Nanobody design against a HicA family toxin

The target is a HicA family addiction module toxin from the Parcubacteria group.

Target sequence: MPKLPAVKPRDFIRVVIKLGFFRHHKSQGSHIAMTHPDGRRVVVAMHAGRDIPKGTLYAMIKDLNISTSEFIDLL

Starting nanobody, numbered sequentially along the chain: QVQLVESGGGLVQAGGSLRLSCAASGFTDRITSMGWYRQAPGKEREFVAAIIRAIGRTYYADSVKGRFTISRDNAKNTVYLQMNSLKPEDTAVYYCAVLAFPSPDSIEATFYWGQGTQVTVSS

Modelled complex:
Amino acid sequence: MPKLPAVKPRDFIRVVIKLGFFRHHKSQGSHIAMTHPDGRRVVVAMHAGRDIPKGTLYAMIKDLNISTSEFIDLL
Amino acid sequence: QVQLVESGGGLVQAGGSLRLSCAASGFTDRITSMGWYRQAPGKEREFVAAIIRAIGRTYYADSVKGRFTISRDNAKNTVYLQMNSLKPEDTAVYYCAVLAFPSPDSIEATFYWGQGTQVTVSS
């Protein structure tokens, strides 16, 4: 497996913003909805103080269509 | 915080070319992406192109792929839109847009918009 560090939801959100996503104002509760100018959407569940489980993190990165190393470079 | 100045719009015949420029000033080191949107009369503002600052990836609306090219000059904090093979359907006000963090640790980013520059393509 690639050597992913521990990543919290806020860290993931910052990477997504660096990729050009922006936050949707209609998001409520523990979920933050974000949209890219190309039409892609992501939703990130905020679990305060908790790292994203590694399996979930790999799936989230794959859904962004970037490599693990590109994700790590944006952290 | 970020100020944007567009230039390069004008009147051009179908099949022609124009190059738009957008210079950013202010807290430019917090910009995450730069791009272009357009709004034709009676239509909603629509995405045209964007470039991601950190990785240099570019994105285009399907309607402009192959005809428009976005690029940037990092030293001048300037983004360009080269528009080739222009069609009357490209007639619109073109807006420079940037997405920027208000602080280094924020999980919120804000859109900043230019004043717009008119592009008119006659047949």
């Amino acid at each position: 497996m690639p050597k992913l560090p521990a990543v919290k939801p806020r860290d993931f959100i910052r990477v997504v913003i660096k990729l050009g996503f922006f936050r949707h104002h209609k998001s409520q509760g523990s979920h933050i909805a974000m949209t890219h100018p190309d039409g892609r959407r992501v939703v990130v569940a905020m679990h305060a103080g908790r790292d994203i489980p590694k399996g979930t993190l790999y799936a989230m990165i794959k859904d962004l269509n970037i490599s693990t190393s590109e994700f790590i470079d944006l952290l | 915080q970020v100020q944007l100045v567009e230039s390069g719009g004008g009147l051009v015949q179908a099949g022609g070319s124009l190059r738009l420029s957008c210079a950013a000033s202010g807290f430019t080191d917090r910009i995450t992406s730069m791009g272009w949107y357009r709004q034709a009369p009676g239509k909603e503002r629509e995405f045209v192109a964007a470039i991601i600052r950190a990785i240099g990836r570019t994105y285009y609306a399907d309607s402009v792929k192959g005809r428009f090219t976005i690029s940037r000059d990092n030293a001048k904090n300037t983004v360009y839109l080269q528009m080739n093979s222009l069609k009357p359907e490209d007639t619109a006000v073109y807006y420079c847009a940037v997405l920027a963090f208000p602080s280094p640790d924020s999980i919120e980013a804000t859109f900043y918009w230019g004043q717009g520059t008119q592009v008119t393509v006659s047949s």

Nothing here rests on measurement: every structure and every effect on binding is a prediction.

1. Problem: What follows from swapping Phe111 to Tyr in the starting nanobody's CDR3? Solution: Predicted binding is essentially unchanged. The swap adds a ring hydroxyl, but neither version settles into a reliable pose, so there are no contacts to compare. The starting sequence remains the working design.

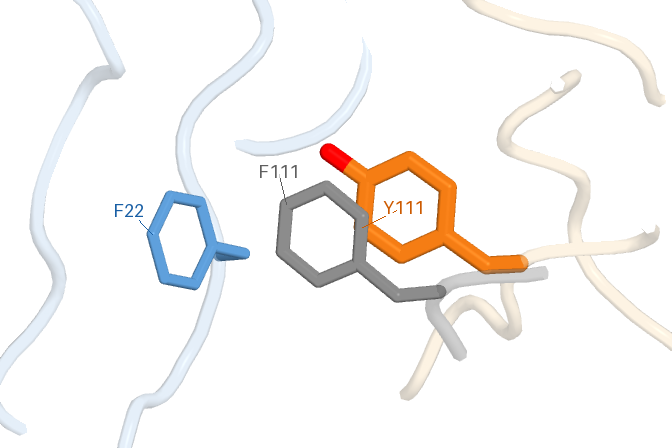
Phe111 to Tyr beside target Phe22, with the old side chain gray, the new one orange and target residues blue. Only one of the repeated predictions is pictured each time, with dashes for its possible hydrogen bonds; the text follows the consensus of the predictions, so the two can differ.

2. Problem: How does the nanobody fare with Thr32 to Val in CDR1 and Ile52 to Thr in CDR2? Solution: The pair is computed to be unfavorable and is dropped. One swap removes a hydroxyl and the other introduces one. With the binding mode still uncertain, contacts cannot explain the decline.

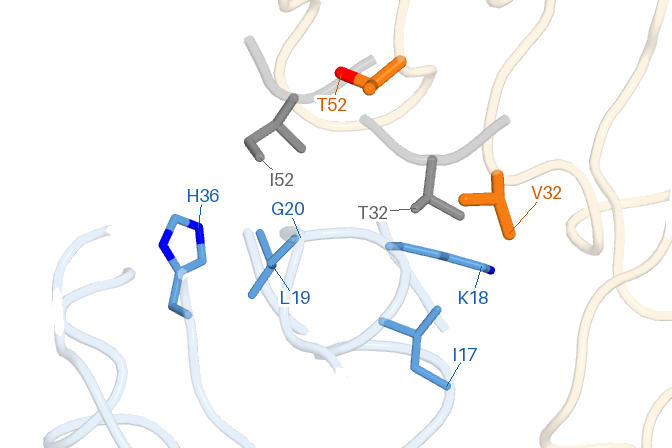
Thr32 to Val and Ile52 to Thr, with target Ile17, Lys18, Leu19, Gly20 and His36.

3. Problem: What does Ile52 to Leu do alone? Solution: It leaves predicted binding about the same. Leucine moves the side chain's branch away from the backbone and is modelled against the target's Gly20, where the starting design offered no dependable placement. That contact brings no clear advantage, and Ile52 stays.

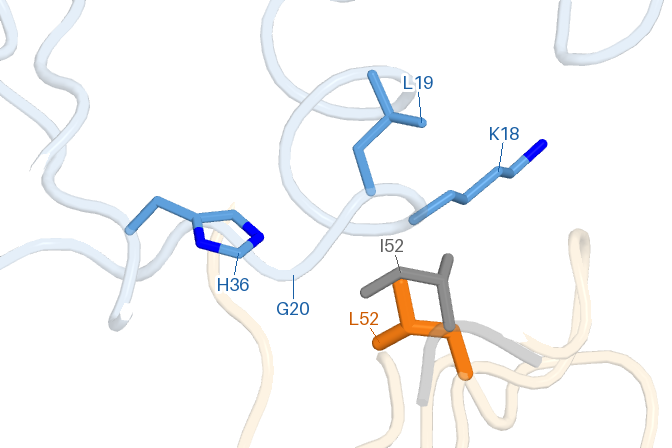
Ile52 to Leu, with target Lys18, Leu19, Gly20 and His36.

4. Problem: What is the effect of Ala54 to Arg in CDR2 with Pro104 to Tyr in CDR3? Solution: Predicted binding is improved, and this becomes the working design. A defined pose emerges in which Arg54 hydrogen bonds to the backbone of the target's Asp73 and lies against Leu74, despite the like charge of target Lys18 nearby. Tyr104 bonds through its backbone to the target's Arg14. Arginine's reach and polar tip plausibly help, but this design cannot separate the swaps.

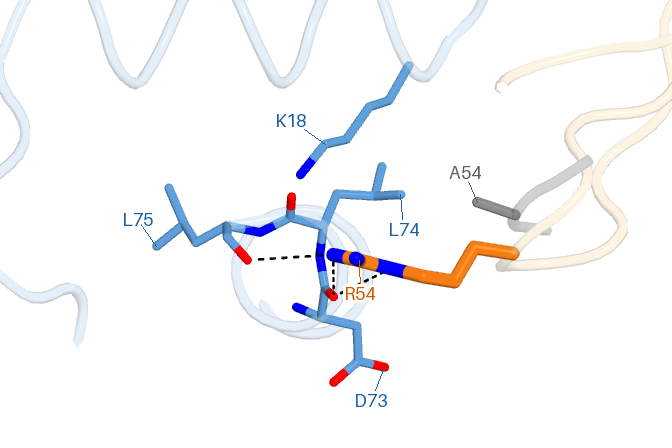
Ala54 to Arg, with target Lys18, Asp73, Leu74 and Leu75.

5. Problem: What happens with Arg54 to Pro and Tyr59 to Thr, both in CDR2? Solution: Predicted binding is sharply reduced, and no reliable pose survives. Proline cannot donate the hydrogen bond that Arg54 makes to the target's Asp73, while threonine lacks the ring that Tyr59 rests on target His36. Either loss could be responsible, and neither swap is kept.

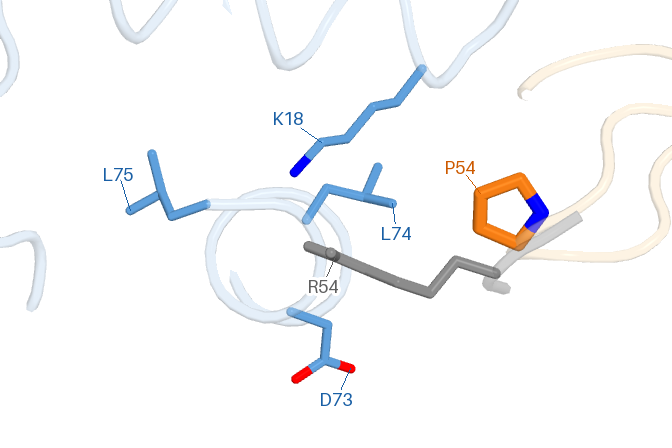
Arg54 to Pro, with target Lys18, Asp73, Leu74 and Leu75.

6. Problem: Does Leu99 to Met in CDR3 alter the result? Solution: The swap is computed to be neutral. Leucine touches the target's Gly20, and the longer methionine reaches Phe22 as well. Both flexible, nonpolar side chains seem to suit this patch, and the working design retains Leu99.

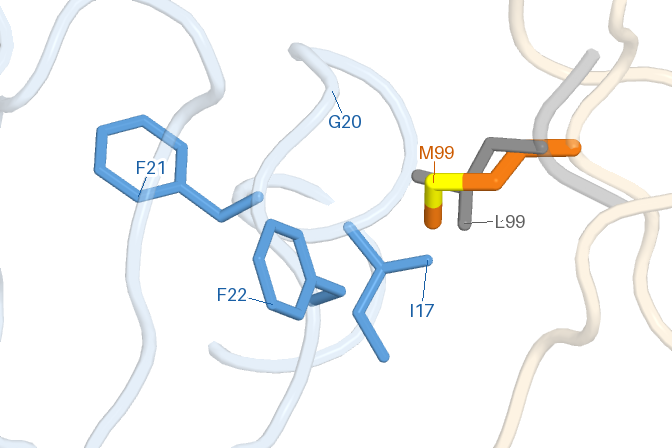
Leu99 to Met, with target Ile17, Gly20, Phe21 and Phe22.

7. Problem: What comes of Thr32 to Ile together with Ser103 to Asp in CDR3? Solution: The combination is predicted to impair binding severely and is discarded. Thr32 hydrogen bonds to the backbone of the target's Ile17 and sits against Lys18, whereas Ser103 only grazes target Arg14. After the swaps the pose is uncertain. Isoleucine's lack of a hydroxyl is a plausible cause, though the aspartate could contribute.

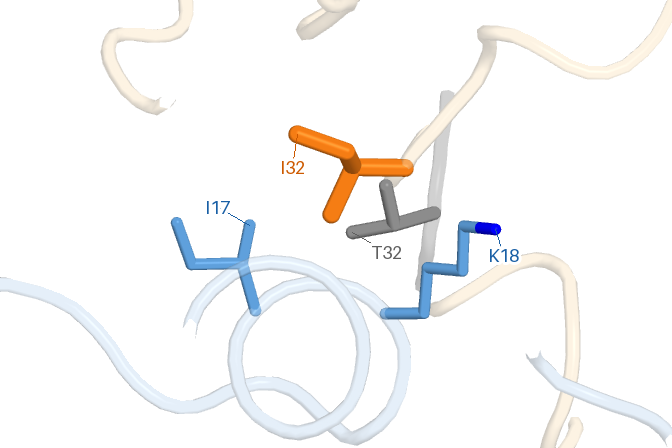
Thr32 to Ile, with target Ile17 and Lys18.

8. Problem: How does the working design respond to Ile52 to Leu and Tyr104 to Pro? Solution: Predicted binding is improved, and both are carried forward. Residue 52 still rests on the target's Leu19, and the restored proline keeps the backbone bond to Arg14, which evidently needs no tyrosine ring. Nanobody Thr32 gains packing on target Ile17, while Tyr37, Phe47 and Ile107 lose contact with target Pro37, Asp38 and Ile13, respectively. These shifts do not clearly explain the gain. However, this sequence differs from design 3 only by Arg54, which supports a real role for that arginine in the predictions.

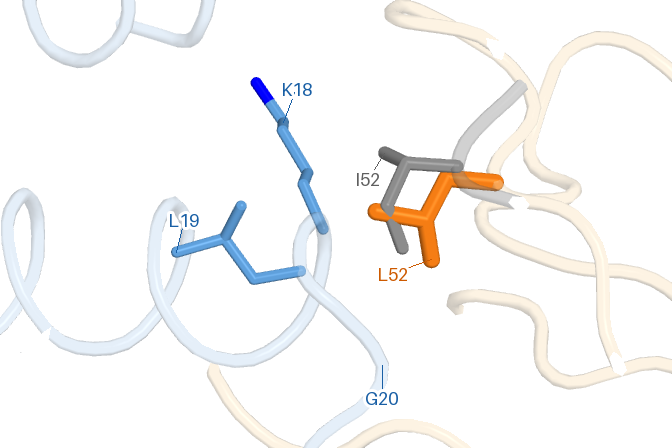
Ile52 to Leu, with target Lys18, Leu19 and Gly20.

9. Problem: What does Pro102 to Arg in CDR3 do? Solution: It is computed to be strongly favorable and enters the working design. Neither residue makes a lasting contact with the target. Elsewhere, nanobody Ile107 regains the target's Ile13, and Glu108 loses a salt bridge to target Arg23. Releasing proline's backbone constraint may let the loop settle differently, but the contacts alone do not account for so large a change.

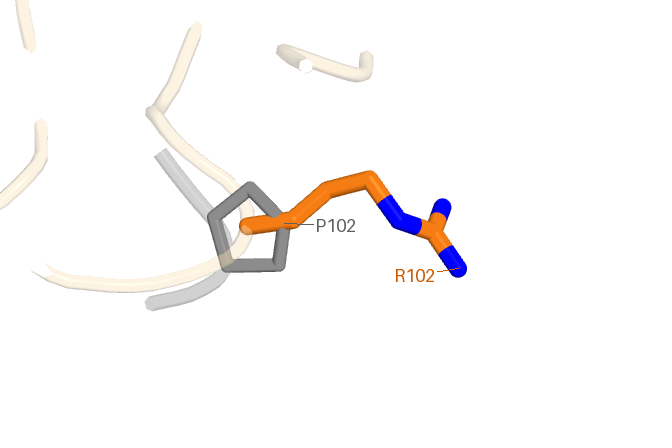
Pro102 to Arg, with no target residue near enough to be drawn.

10. Problem: What results from Arg54 to Tyr with Tyr59 to Leu? Solution: Predicted binding is reduced, so both are set aside. Tyr54 lies on the target's Lys18 and Leu74, removing the charge repulsion but also the bond to Asp73. Leu59 keeps target His36 but loses Asp38. Nanobody Thr32 also gives up its bond to target Ile17 and its contact with Lys18, and Arg57 loses its salt bridge to target Glu70. The lost polar contacts probably outweigh the relief from repulsion.

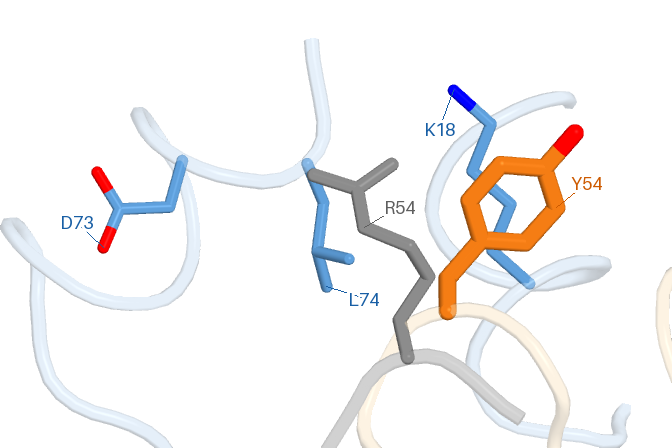
Arg54 to Tyr, with target Lys18, Asp73 and Leu74.

11. Problem: How do Ile55 to Thr in CDR2 and Leu99 to Phe affect the design? Solution: Together they are predicted to impair binding greatly and are not adopted. Residue 55 still meets the target's Leu74, but with a smaller, more polar side chain. Residue 99 keeps target Phe22 and trades Gly20 for Ile17. The salt bridge from nanobody Glu108 to target Arg23 returns without rescuing the design. Poorer nonpolar cover at 55 or an awkwardly rigid ring at 99 could be the cause.

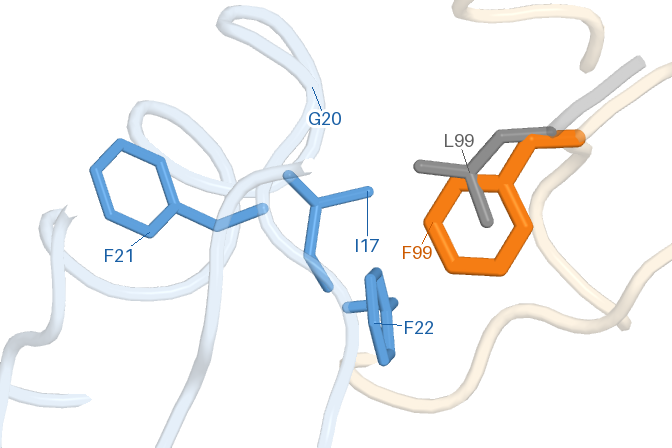
Leu99 to Phe, with target Ile17, Gly20, Phe21 and Phe22.

12. Problem: What does Ser103 to Asp do by itself? Solution: Predicted binding is about unchanged, and Ser103 stays. Like serine, aspartate merely brushes the target's Arg14, forming no salt bridge despite its opposite charge. This points toward Thr32 to Ile as the trouble in design 7, although the working design has changed since then.

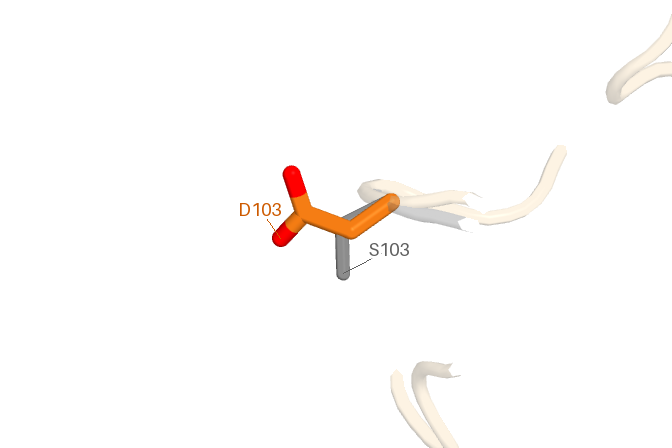
Ser103 to Asp, with no target residue within drawing range.

13. Problem: What follows from Thr32 to Leu with Phe101 to Tyr in CDR3? Solution: The pair is computed to be highly unfavorable, and both are dropped. In the working design, Thr32 bonds to the target's Ile17 backbone and packs on Ile17 and Lys18, while Phe101 covers target Arg14, Ile17 and Lys18. The variant has no dependable pose. Leucine removes a hydroxyl and tyrosine adds one on the same stretch of helix, and either might disturb the fit.

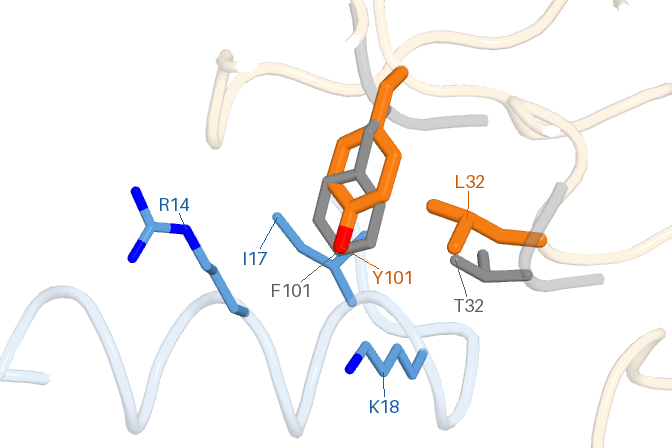
Phe101 to Tyr and Thr32 to Leu, with target Arg14, Ile17 and Lys18.

14. Problem: What is the effect of Phe101 to Val alone? Solution: Predicted binding is greatly reduced, so Phe101 is retained. The ring spans the target's Arg14, Ile17 and Lys18, whereas valine hardly reaches Ile17. Nanobody Thr32 loses target Lys18, Pro104 loses its backbone bond to Arg14, and the backbone of Asp105 switches from target Arg10 to Arg14. A broad ring appears to cover the nonpolar parts of these helix side chains and hold the neighboring loop in place.

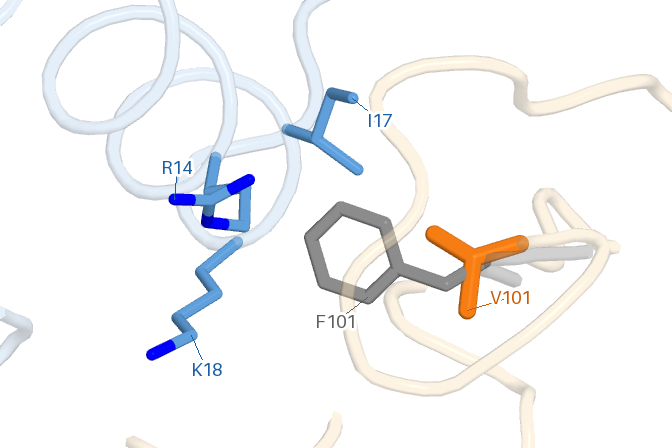
Phe101 to Val, with target Arg14, Ile17 and Lys18.

15. Problem: How does the design fare with Thr32 to Arg and Ser106 to Asp in CDR3? Solution: These swaps are predicted to impair binding markedly, leaving the pose unresolved, and neither is kept. Arginine puts a long, positive side chain where Thr32 fits against the target's Ile17 and Lys18. Ser106 bonds to target Arg14 through its backbone, which aspartate could in principle also do. Position 32 is therefore the likelier culprit, though it is not isolated.

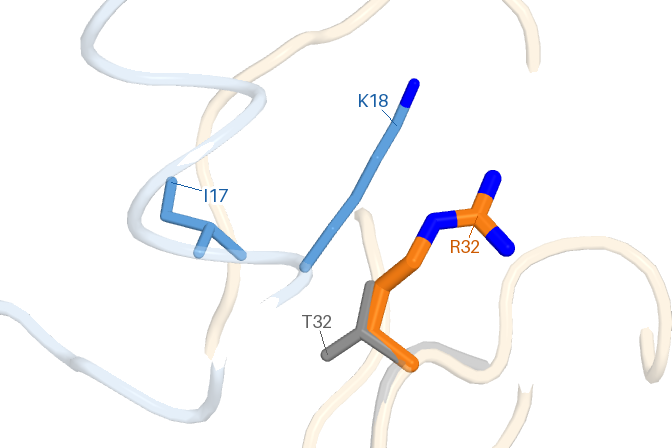
Thr32 to Arg, laid onto the earlier design's pose, with target Ile17 and Lys18.

16. Problem: What does Glu108 to Asp in CDR3 change? Solution: The swap is computed to be neutral, and Glu108 remains. Glutamate only skims the target's Arg23, and the shorter aspartate makes no consistent contact, so there seems to be little to lose here.

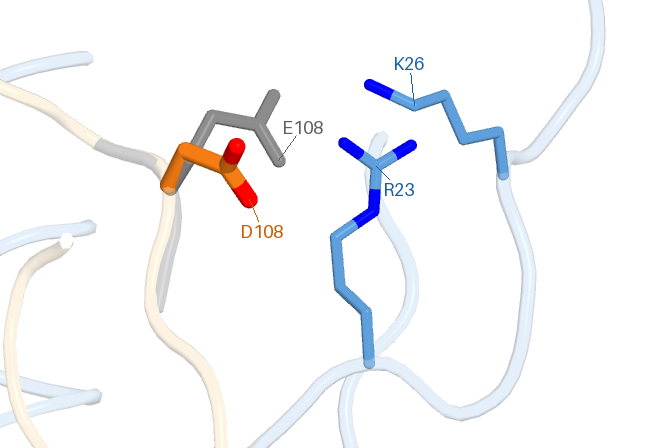
Glu108 to Asp, with target Arg23 and Lys26.

The best design overall is design 9, carrying Ile52 to Leu, Ala54 to Arg and Pro102 to Arg. Its predicted binding is greatly improved over the start, and its interface is modelled with confidence.

Final sequence: QVQLVESGGGLVQAGGSLRLSCAASGFTDRITSMGWYRQAPGKEREFVAAILRRIGRTYYADSVKGRFTISRDNAKNTVYLQMNSLKPEDTAVYYCAVLAFRSPDSIEATFYWGQGTQVTVSS

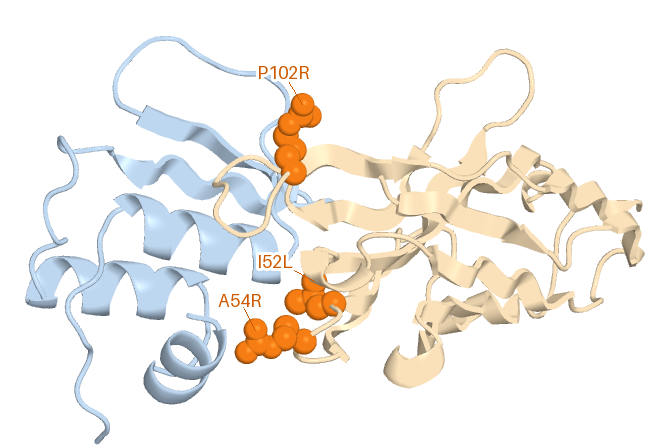
The whole final complex, with the target pale blue, the nanobody pale orange and side chains that differ from the start as orange spheres.

The predictions favor a binder that grips the target's helix from Arg10 to Leu19. That calls for a broad nonpolar ring at nanobody position 101 and, apparently, a small hydroxyl-bearing threonine at 32 to bond with the target's Ile17 backbone. The backbone of nanobody residues 104 to 106 bonds to target Arg10 and Arg14, while Ile107 and Ala109 add packing along the helix. Arginine is preferred over proline at 102, perhaps through loop shape.

In CDR2, the predictions favor Arg54 reaching the target's Asp73 backbone, accompanied by Arg57 pairing with target Glu70, nonpolar residues at 52 and 55 against target Leu19 and Leu74, and Tyr59 against target His36 and Asp38. Leucine or methionine at 99 suits target Gly20 and Phe22.

The clearest thing to avoid is shrinking Phe101. Replacing Thr32, replacing Arg54 and Tyr59, or combining a polar 55 with an aromatic 99 is also computed to be unfavorable, though that evidence comes from paired swaps. Aspartate at the peripheral positions 103 or 108 brings no predicted gain.